# Nanobody design against a MerR family transcriptional regulator

The target, a MerR family transcriptional regulator from Micrococcales (possibly a single domain), poses a problem of mixed charge. An acid-rich helix lies near a group of arginines and a short uncharged loop, and one nanobody surface has to suit all three. All structures and binding outcomes here are computed predictions, and none has been measured.

Target sequence: MASSASGGRLFSISAVAELTGVGVQSLRQYEAHGLVTPSRSEGGTRLFSRRDIARLRRVRELVDVGANLASIGIILDLQDENTSLRNELRRTQ

Starting nanobody: QVQLVESGGGLVQPGGSLRLSCAASGFTISKYRMGWYRQAPGKQRELVARFMTLIPPYYADSVKGRFTISGDNAKNTVYLQMNSLKPEDTAVYYCNARDRYSDPNDDDDLYWGQGTQVTVSS

Co-folded model of the target and the binder:
Amino acid sequence: MASSASGGRLFSISAVAELTGVGVQSLRQYEAHGLVTPSRSEGGTRLFSRRDIARLRRVRELVDVGANLASIGIILDLQDENTSLRNELRRTQ
Amino acid sequence: QVQLVESGGGLVQPGGSLRLSCAASGFTISKYRMGWYRQAPGKQRELVARFMTLIPPYYADSVKGRFTISGDNAKNTVYLQMNSLKPEDTAVYYCNARDRYSDPNDDDDLYWGQGTQVTVSS
Repeated sequence: MASSASGGRLFSISAVAELTGVGVQSLRQYEAHGLVTPSRSEGGTRLFSRRDIARLRRVRELVDVGANLASIGIILDLQDENTSLRNELRRTQ
Repeated sequence: QVQLVESGGGLVQPGGSLRLSCAASGFTISKYRMGWYRQAPGKQRELVARFMTLIPPYYADSVKGRFTISGDNAKNTVYLQMNSLKPEDTAVYYCNARDRYSDPNDDDDLYWGQGTQVTVSS
């Protein structure tokens, strides 16, 4: 069953590096810190979705303001919790 | 396969205490946003408390100071300690989980338990 609701397009690590301006080694470092979790092809090649690219841009913005990689995961979780709670408030209307 | 099983509900007098448990399988709670919701008859479901590792818990104003959410990673279980219970706390309480990586605007990664009844009456 084709459950790829995100539009299905997947990107290689080199394509993501060009699209985001983040070097390939930095992308691997972000993965190692759990900041992005790309899927893998049958051959083991990293495949990034549009959702992954959007998350990588958020990571890059935080790196640019001086956050270290250990803190970025926490900041992303806080941002997402804020969004989730705001969505809950809208549902109660 | 993700499963959430709530337990610990029951009948209690006003002022009493209950501890709800949500045993999780199919994922590690430390990687999820875990929450408790409740729904009273004829009312909308409401968020009661939210827990995620390293983030201060969220509590609805109506339960602050009385309820405490916590997690035990070794048992893969989330708890809701409910003290100073009031009749308005009567509801079915549901455990909820969402993968921390998922987009918070996307509902596809939300998981729910079947609920446990809490009744506070004299």

Numbering is sequential along each chain, not an antibody scheme. Swaps are always in the binder, and each mutant is compared with the parent, the best design so far.

Mutant 1. Arg100Asp + Asp106Glu alters CDR3, where Arg100 forms a salt bridge with target Asp77 while lying near target Arg55, and Asp106 grazes target Arg51. Put simply, the pair is predicted to make the binder stick less tightly. No reliable pose emerges. An acid facing Asp77 may be repelled, though neither swap is tested alone.

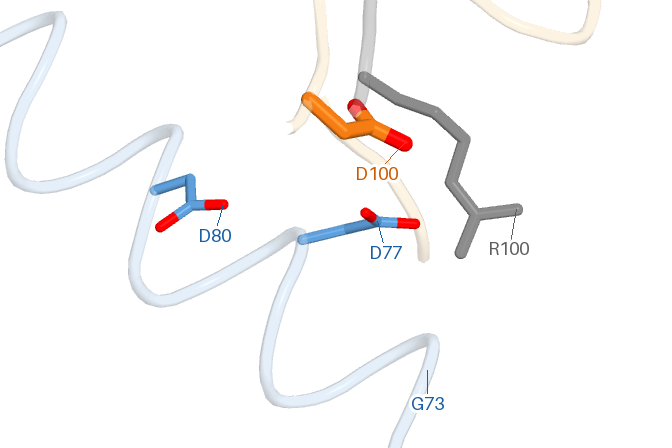
Arg100Asp, overlaid on the parent's pose near target Gly73, Asp77 and Asp80, with the old side chain gray, the new one orange and target residues blue. Here and below, any dashes link polar atoms that lie close in one sampled model; the text follows the consensus of the predictions, so the two can differ.

Mutant 2. Met52Asn replaces a CDR2 side chain resting on target Asp77. Against the parent, predicted binding is stronger, and the swap is kept. Asn52 only brushes target Glu81, but binder Leu54 gains packing on target Gly73 and a backbone hydrogen bond to Asp77, and binder Lys31 reaches target Thr37. A smaller, polar residue may let the loop settle against the acidic helix.

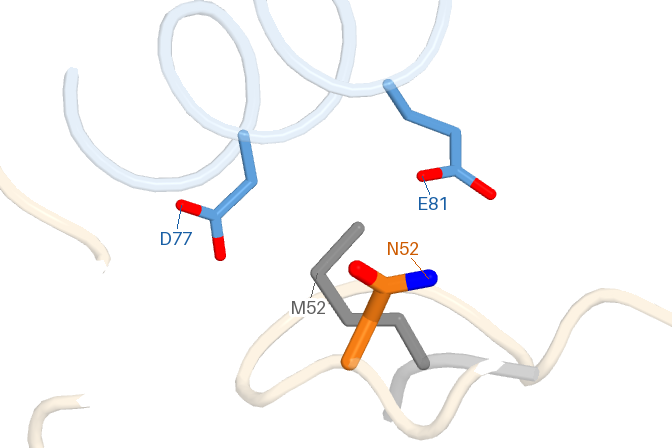
Met52Asn beside target Asp77 and Glu81.

Mutant 3. Ser102Thr + Asp108Tyr changes two CDR3 residues: Ser102 lies against target Arg51, and Asp108 has no lasting contact. The complex is likely far looser than the parent's. The model cannot place this binder with confidence, leaving the cause open.

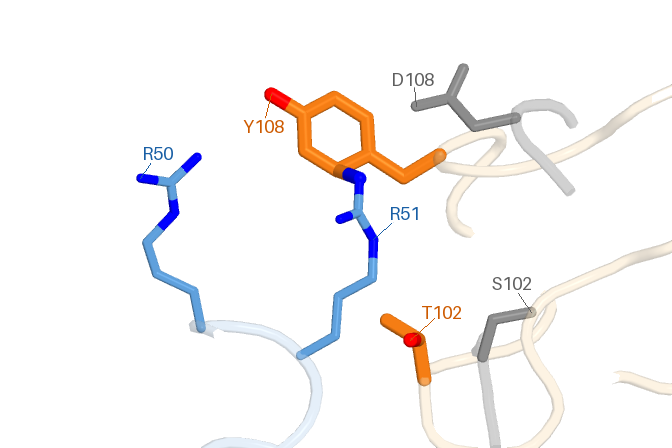
Ser102Thr + Asp108Tyr near target Arg50 and Arg51.

Mutant 4. Ser102Thr alone adds a methyl group to the residue touching target Arg51. This is predicted to loosen the binder's hold. Thr102 scarcely reaches Arg51, and binder Ile55 loses its packing on target Glu81. Branching close to the backbone may disturb the loop.

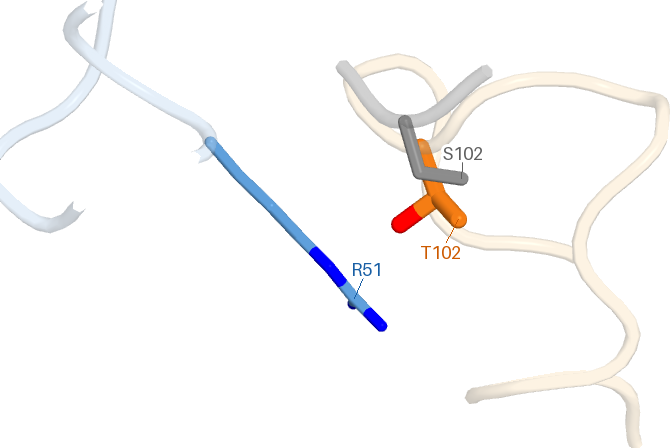
Ser102Thr beside target Arg51.

Mutant 5. Arg50His + Asp108Tyr changes the uncontacted Asp108 and CDR2's Arg50, which makes a salt bridge to target Glu81 and a hydrogen bond to target Ser84. Versus the parent, computed binding is weaker. His50 packs on and hydrogen-bonds to Glu81, while Tyr108 grazes target Arg51. Binder Leu54, Ile55 and Tyr101 each lose a contact, and binder Arg45 nears the like charge of target Arg91, suggesting a less favorable seating.

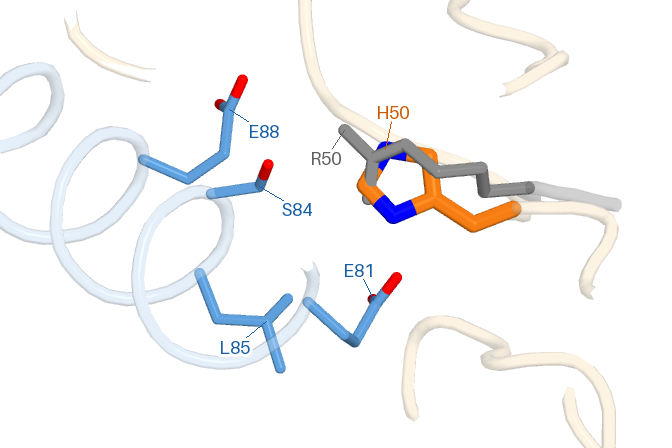
Arg50His with target Glu81, Ser84, Leu85 and Glu88.

Mutant 6. Asp99Ser + Asp108Tyr removes two CDR3 acids, neither in steady contact with the target. The complex is likely tighter, and this becomes the parent. Ser99 stays clear, Tyr108 packs on target Arg51, and binder Arg100 gains a backbone hydrogen bond to target Arg55. Binder Asp109 loses its salt bridge to Arg51, and Lys31 and Tyr101 lose contacts with target Thr37. Less negative charge and a ring against arginine may both help, but the credit belongs to the pair.

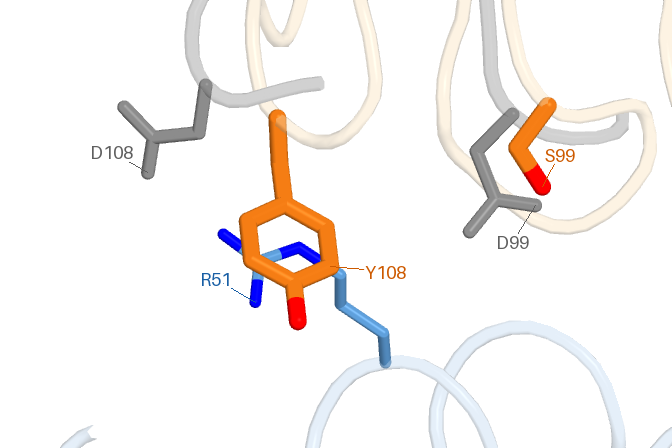
Asp99Ser + Asp108Tyr near target Arg51.

Mutant 7. Arg50His + Ser102Thr alters the salt bridge partner of target Glu81 and a serine now grazing target Arg51 and Asp80. The binder is predicted to stick much less tightly. It has no dependable pose, and either swap could be responsible.

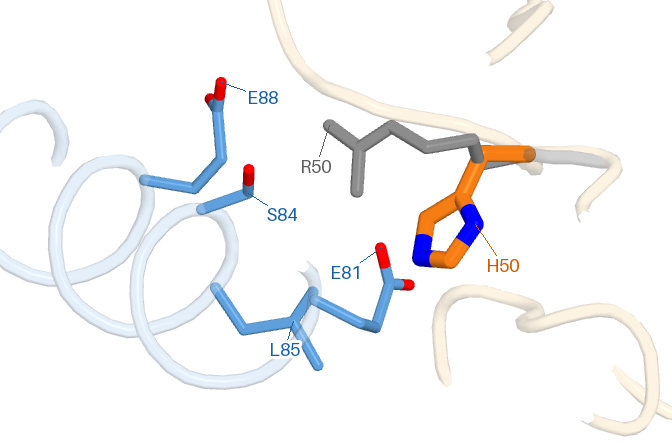
Arg50His, overlaid on the parent's pose near target Glu81, Ser84, Leu85 and Glu88.

Mutant 8. Arg50His + Asp109Gly changes the same partner of target Glu81 and a CDR3 acid that now lacks a steady contact. Against the parent, predicted binding is far weaker. No convincing pose forms, so the effect of a flexible glycine cannot be separated from that of the histidine.

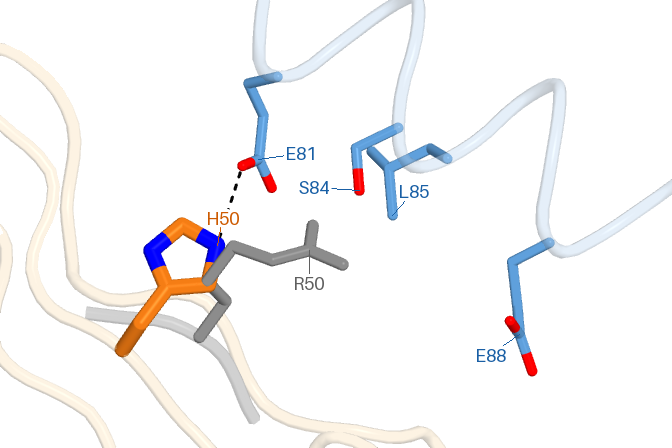
Arg50His near target Glu81, Ser84, Leu85 and Glu88.

Mutant 9. Tyr101Ile replaces a CDR3 ring that packs on target Leu35, Val36, Thr37 and Arg55 and hydrogen-bonds to the backbone of target Gly34. The complex is likely looser. Ile101 keeps only Thr37 and Arg55, and binder Arg100 loses its backbone bond to Arg55. Isoleucine seems to lack both the reach and the hydroxyl this loop suits.

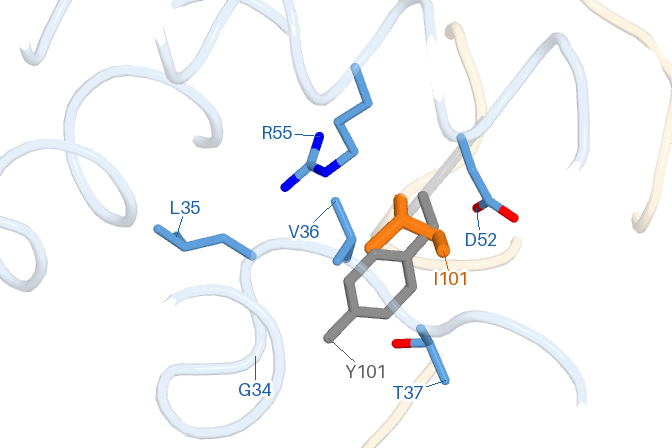
Tyr101Ile with target Gly34, Leu35, Val36, Thr37 and Arg55.

Mutant 10. Arg50His alone replaces the arginine that packs on and pairs with target Glu81. Put simply, it is predicted to make the binder stick far less tightly. No trustworthy pose results. Histidine is shorter and mostly neutral, so this parent may depend on the salt bridge.

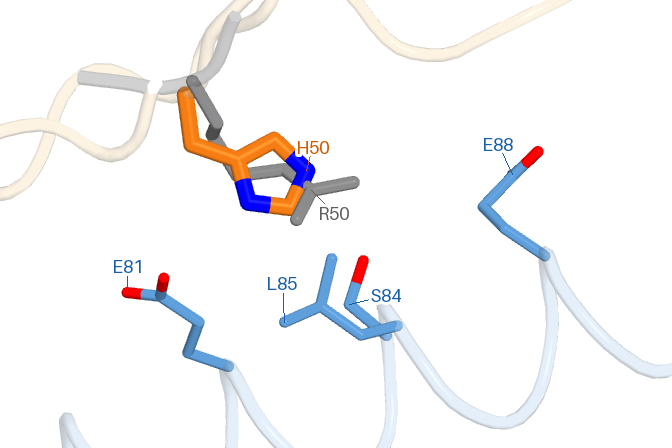
Arg50His with target Glu81, Ser84, Leu85 and Glu88.

Mutant 11. Ser102Val changes the serine that lightly touches target Arg51 and Asp80. Versus the parent, modelled binding is far weaker, with no settled pose. Valine shares threonine's branching and also lacks a hydroxyl, so the position appears to prefer a small polar residue.

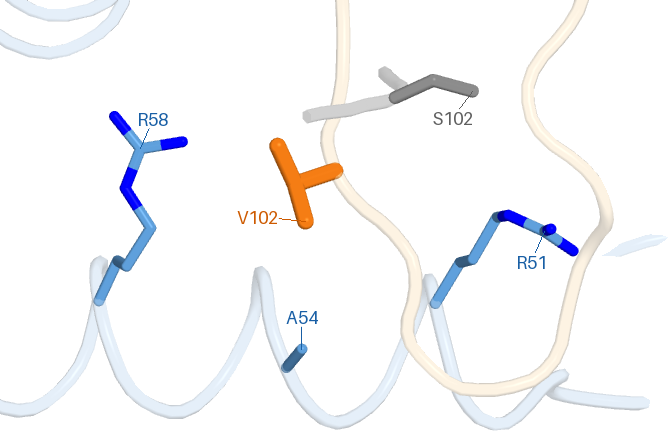
Ser102Val, overlaid on the parent's pose near target Arg51, Ala54 and Arg58.

Mutant 12. Lys31Asn + Arg50His changes a CDR1 lysine grazing target Thr37 and the arginine paired with target Glu81. The complex is likely tighter, and both swaps are carried forward. Asn31 makes no steady contact, while His50 packs on and hydrogen-bonds to Glu81. At target Glu88, binder Leu47 gains a backbone hydrogen bond and binder Tyr37 loses its contacts. Comparison with mutant 10 shows that Asn31 makes His50 workable, though the contacts do not explain how.

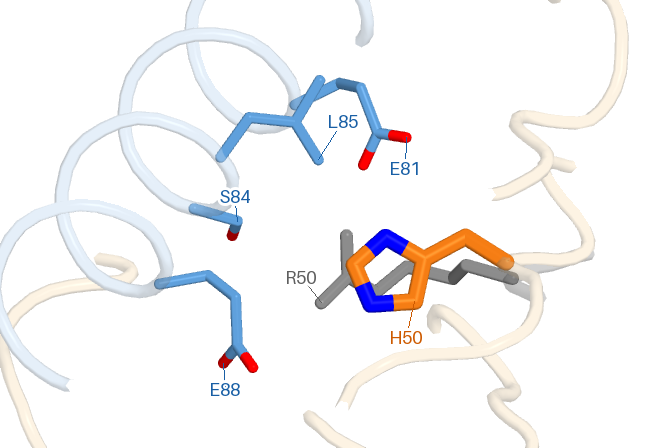
Arg50His beside target Glu81, Ser84, Leu85 and Glu88.

Mutant 13. Tyr58Asn replaces a CDR2 ring lying on target Leu85. The binder is predicted to stick less tightly. Asn58 still touches Leu85 and adds packing and a hydrogen bond with target Glu81. These gains probably do not repay the loss of a broad ring over an exposed leucine.

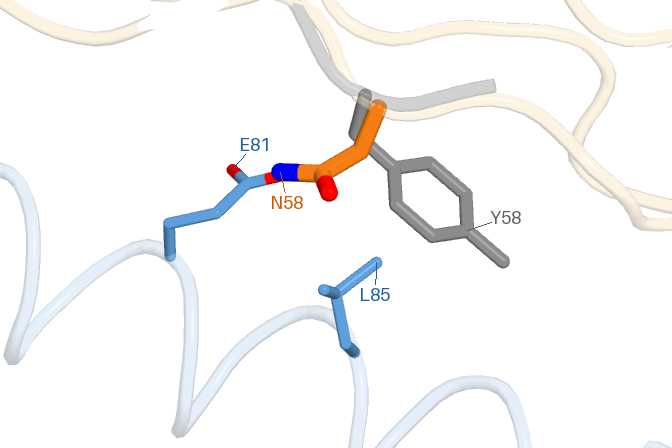
Tyr58Asn with target Glu81 and Leu85.

Mutant 14. Tyr101Leu + Tyr108Glu replaces the rings on the target's Gly34–Thr37 loop and on target Arg51. Against the parent, predicted binding is far weaker. Glu108 packs on Arg51 and gains a salt bridge, but Leu101 loses Gly34 and Leu35, and binder Leu54 loses its backbone bond to target Asp77. The loss at 101 echoes mutant 9, although either swap may contribute.

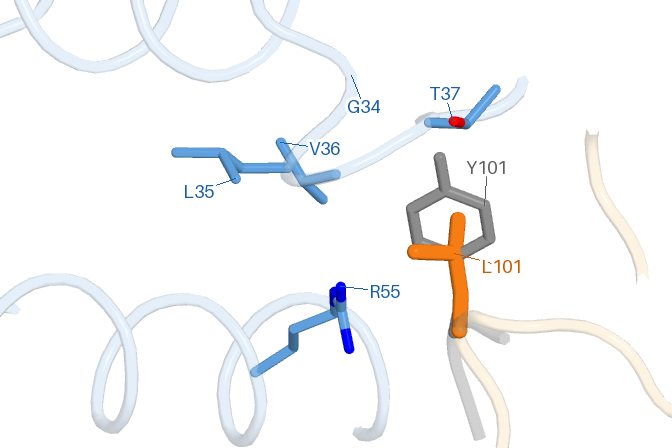
Tyr101Leu with target Gly34, Leu35, Val36, Thr37 and Arg55.

Mutant 15. Leu54Phe enlarges a CDR2 residue that packs on target Gly73, Ile74 and Asp77 and bonds to Asp77 through its backbone. The complex is likely far looser. Phe54 keeps these contacts and reaches target Gly34 and Leu35, and binder Arg33, Thr53 and Ile55 gain others. However, the backbone bonds to target Glu88 and Arg55 disappear, as does Ile55's packing on target Glu81. The ring may lever the binder out of position.

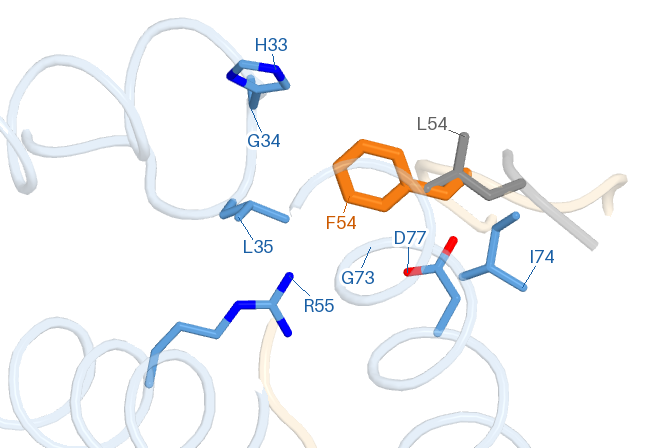
Leu54Phe among target Gly34, Leu35, Gly73, Ile74 and Asp77.

Mutant 16. Tyr101Gln + Pro104Ser changes the ring on the target's loop and a CDR3 proline resting on target Asp80 and Thr83. The pair is predicted to weaken the binder's hold greatly. No clear pose emerges. Lost aromatic packing and a more flexible CDR3 are both plausible causes.

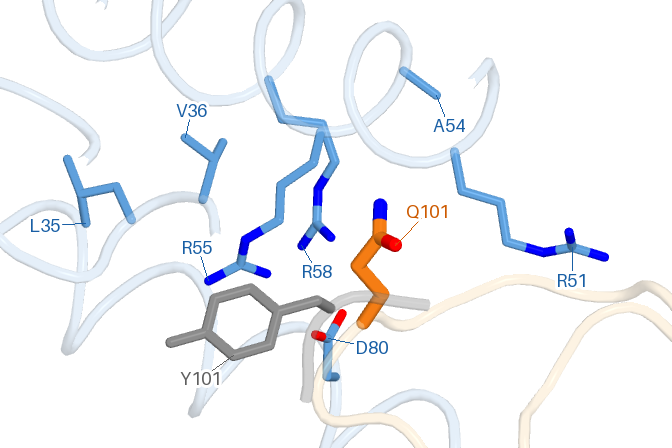
Tyr101Gln, overlaid on the parent's pose near target Leu35, Val36 and Arg55.

Mutant 17. Asn105Asp + Tyr108Asp changes CDR3's hydrogen bond partner for target Asn87 and the ring on target Arg51. Versus the parent, computed binding is far weaker, without a credible pose. Extra acids may be unwelcome near the acidic helix, but the swaps cannot be separated.

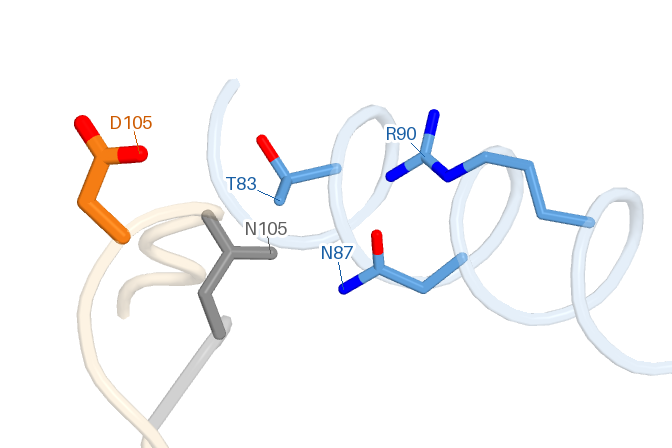
Asn105Asp, overlaid on the parent's pose near target Thr83, Asn87 and Arg90.

The best design is mutant 12, carrying Lys31Asn + Arg50His + Met52Asn + Asp99Ser + Asp108Tyr. It is predicted to bind far better than the starting nanobody, with moderate confidence in the modelled interface.

Final nanobody: QVQLVESGGGLVQPGGSLRLSCAASGFTISNYRMGWYRQAPGKQRELVAHFNTLIPPYYADSVKGRFTISGDNAKNTVYLQMNSLKPEDTAVYYCNARSRYSDPNDDYDLYWGQGTQVTVSS

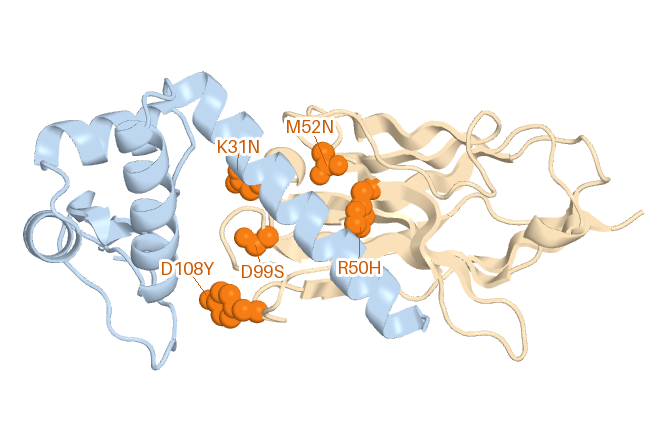
The final complex, with the target pale blue, the binder pale orange and side chains differing from the start as orange spheres.

Along the target's acidic helix, the predictions favor a mix of charge pairing and packing. Binder Arg100 pairs with target Asp77, and binder Arg33 and His50 meet target Glu81, with histidine favored only alongside Asn31. They favor a small polar residue at binder position 52, leucine at 54 against target Gly73 and Ile74, and a ring at 58 over target Leu85. Binder Pro104, Asn105 and the framework backbone add contacts farther along the helix.

On the target's loop and arginines, the predictions favor tyrosine at binder position 101 and an unbranched serine at 102. Tyr108, gained together with Ser99, lies on target Arg51 while binder Asp106 supplies the salt bridge. They disfavor extra bulk at 54, branching at 102 and loss of the rings at 58 or 101, and every mutant adding an acid to CDR3 is predicted to bind more weakly.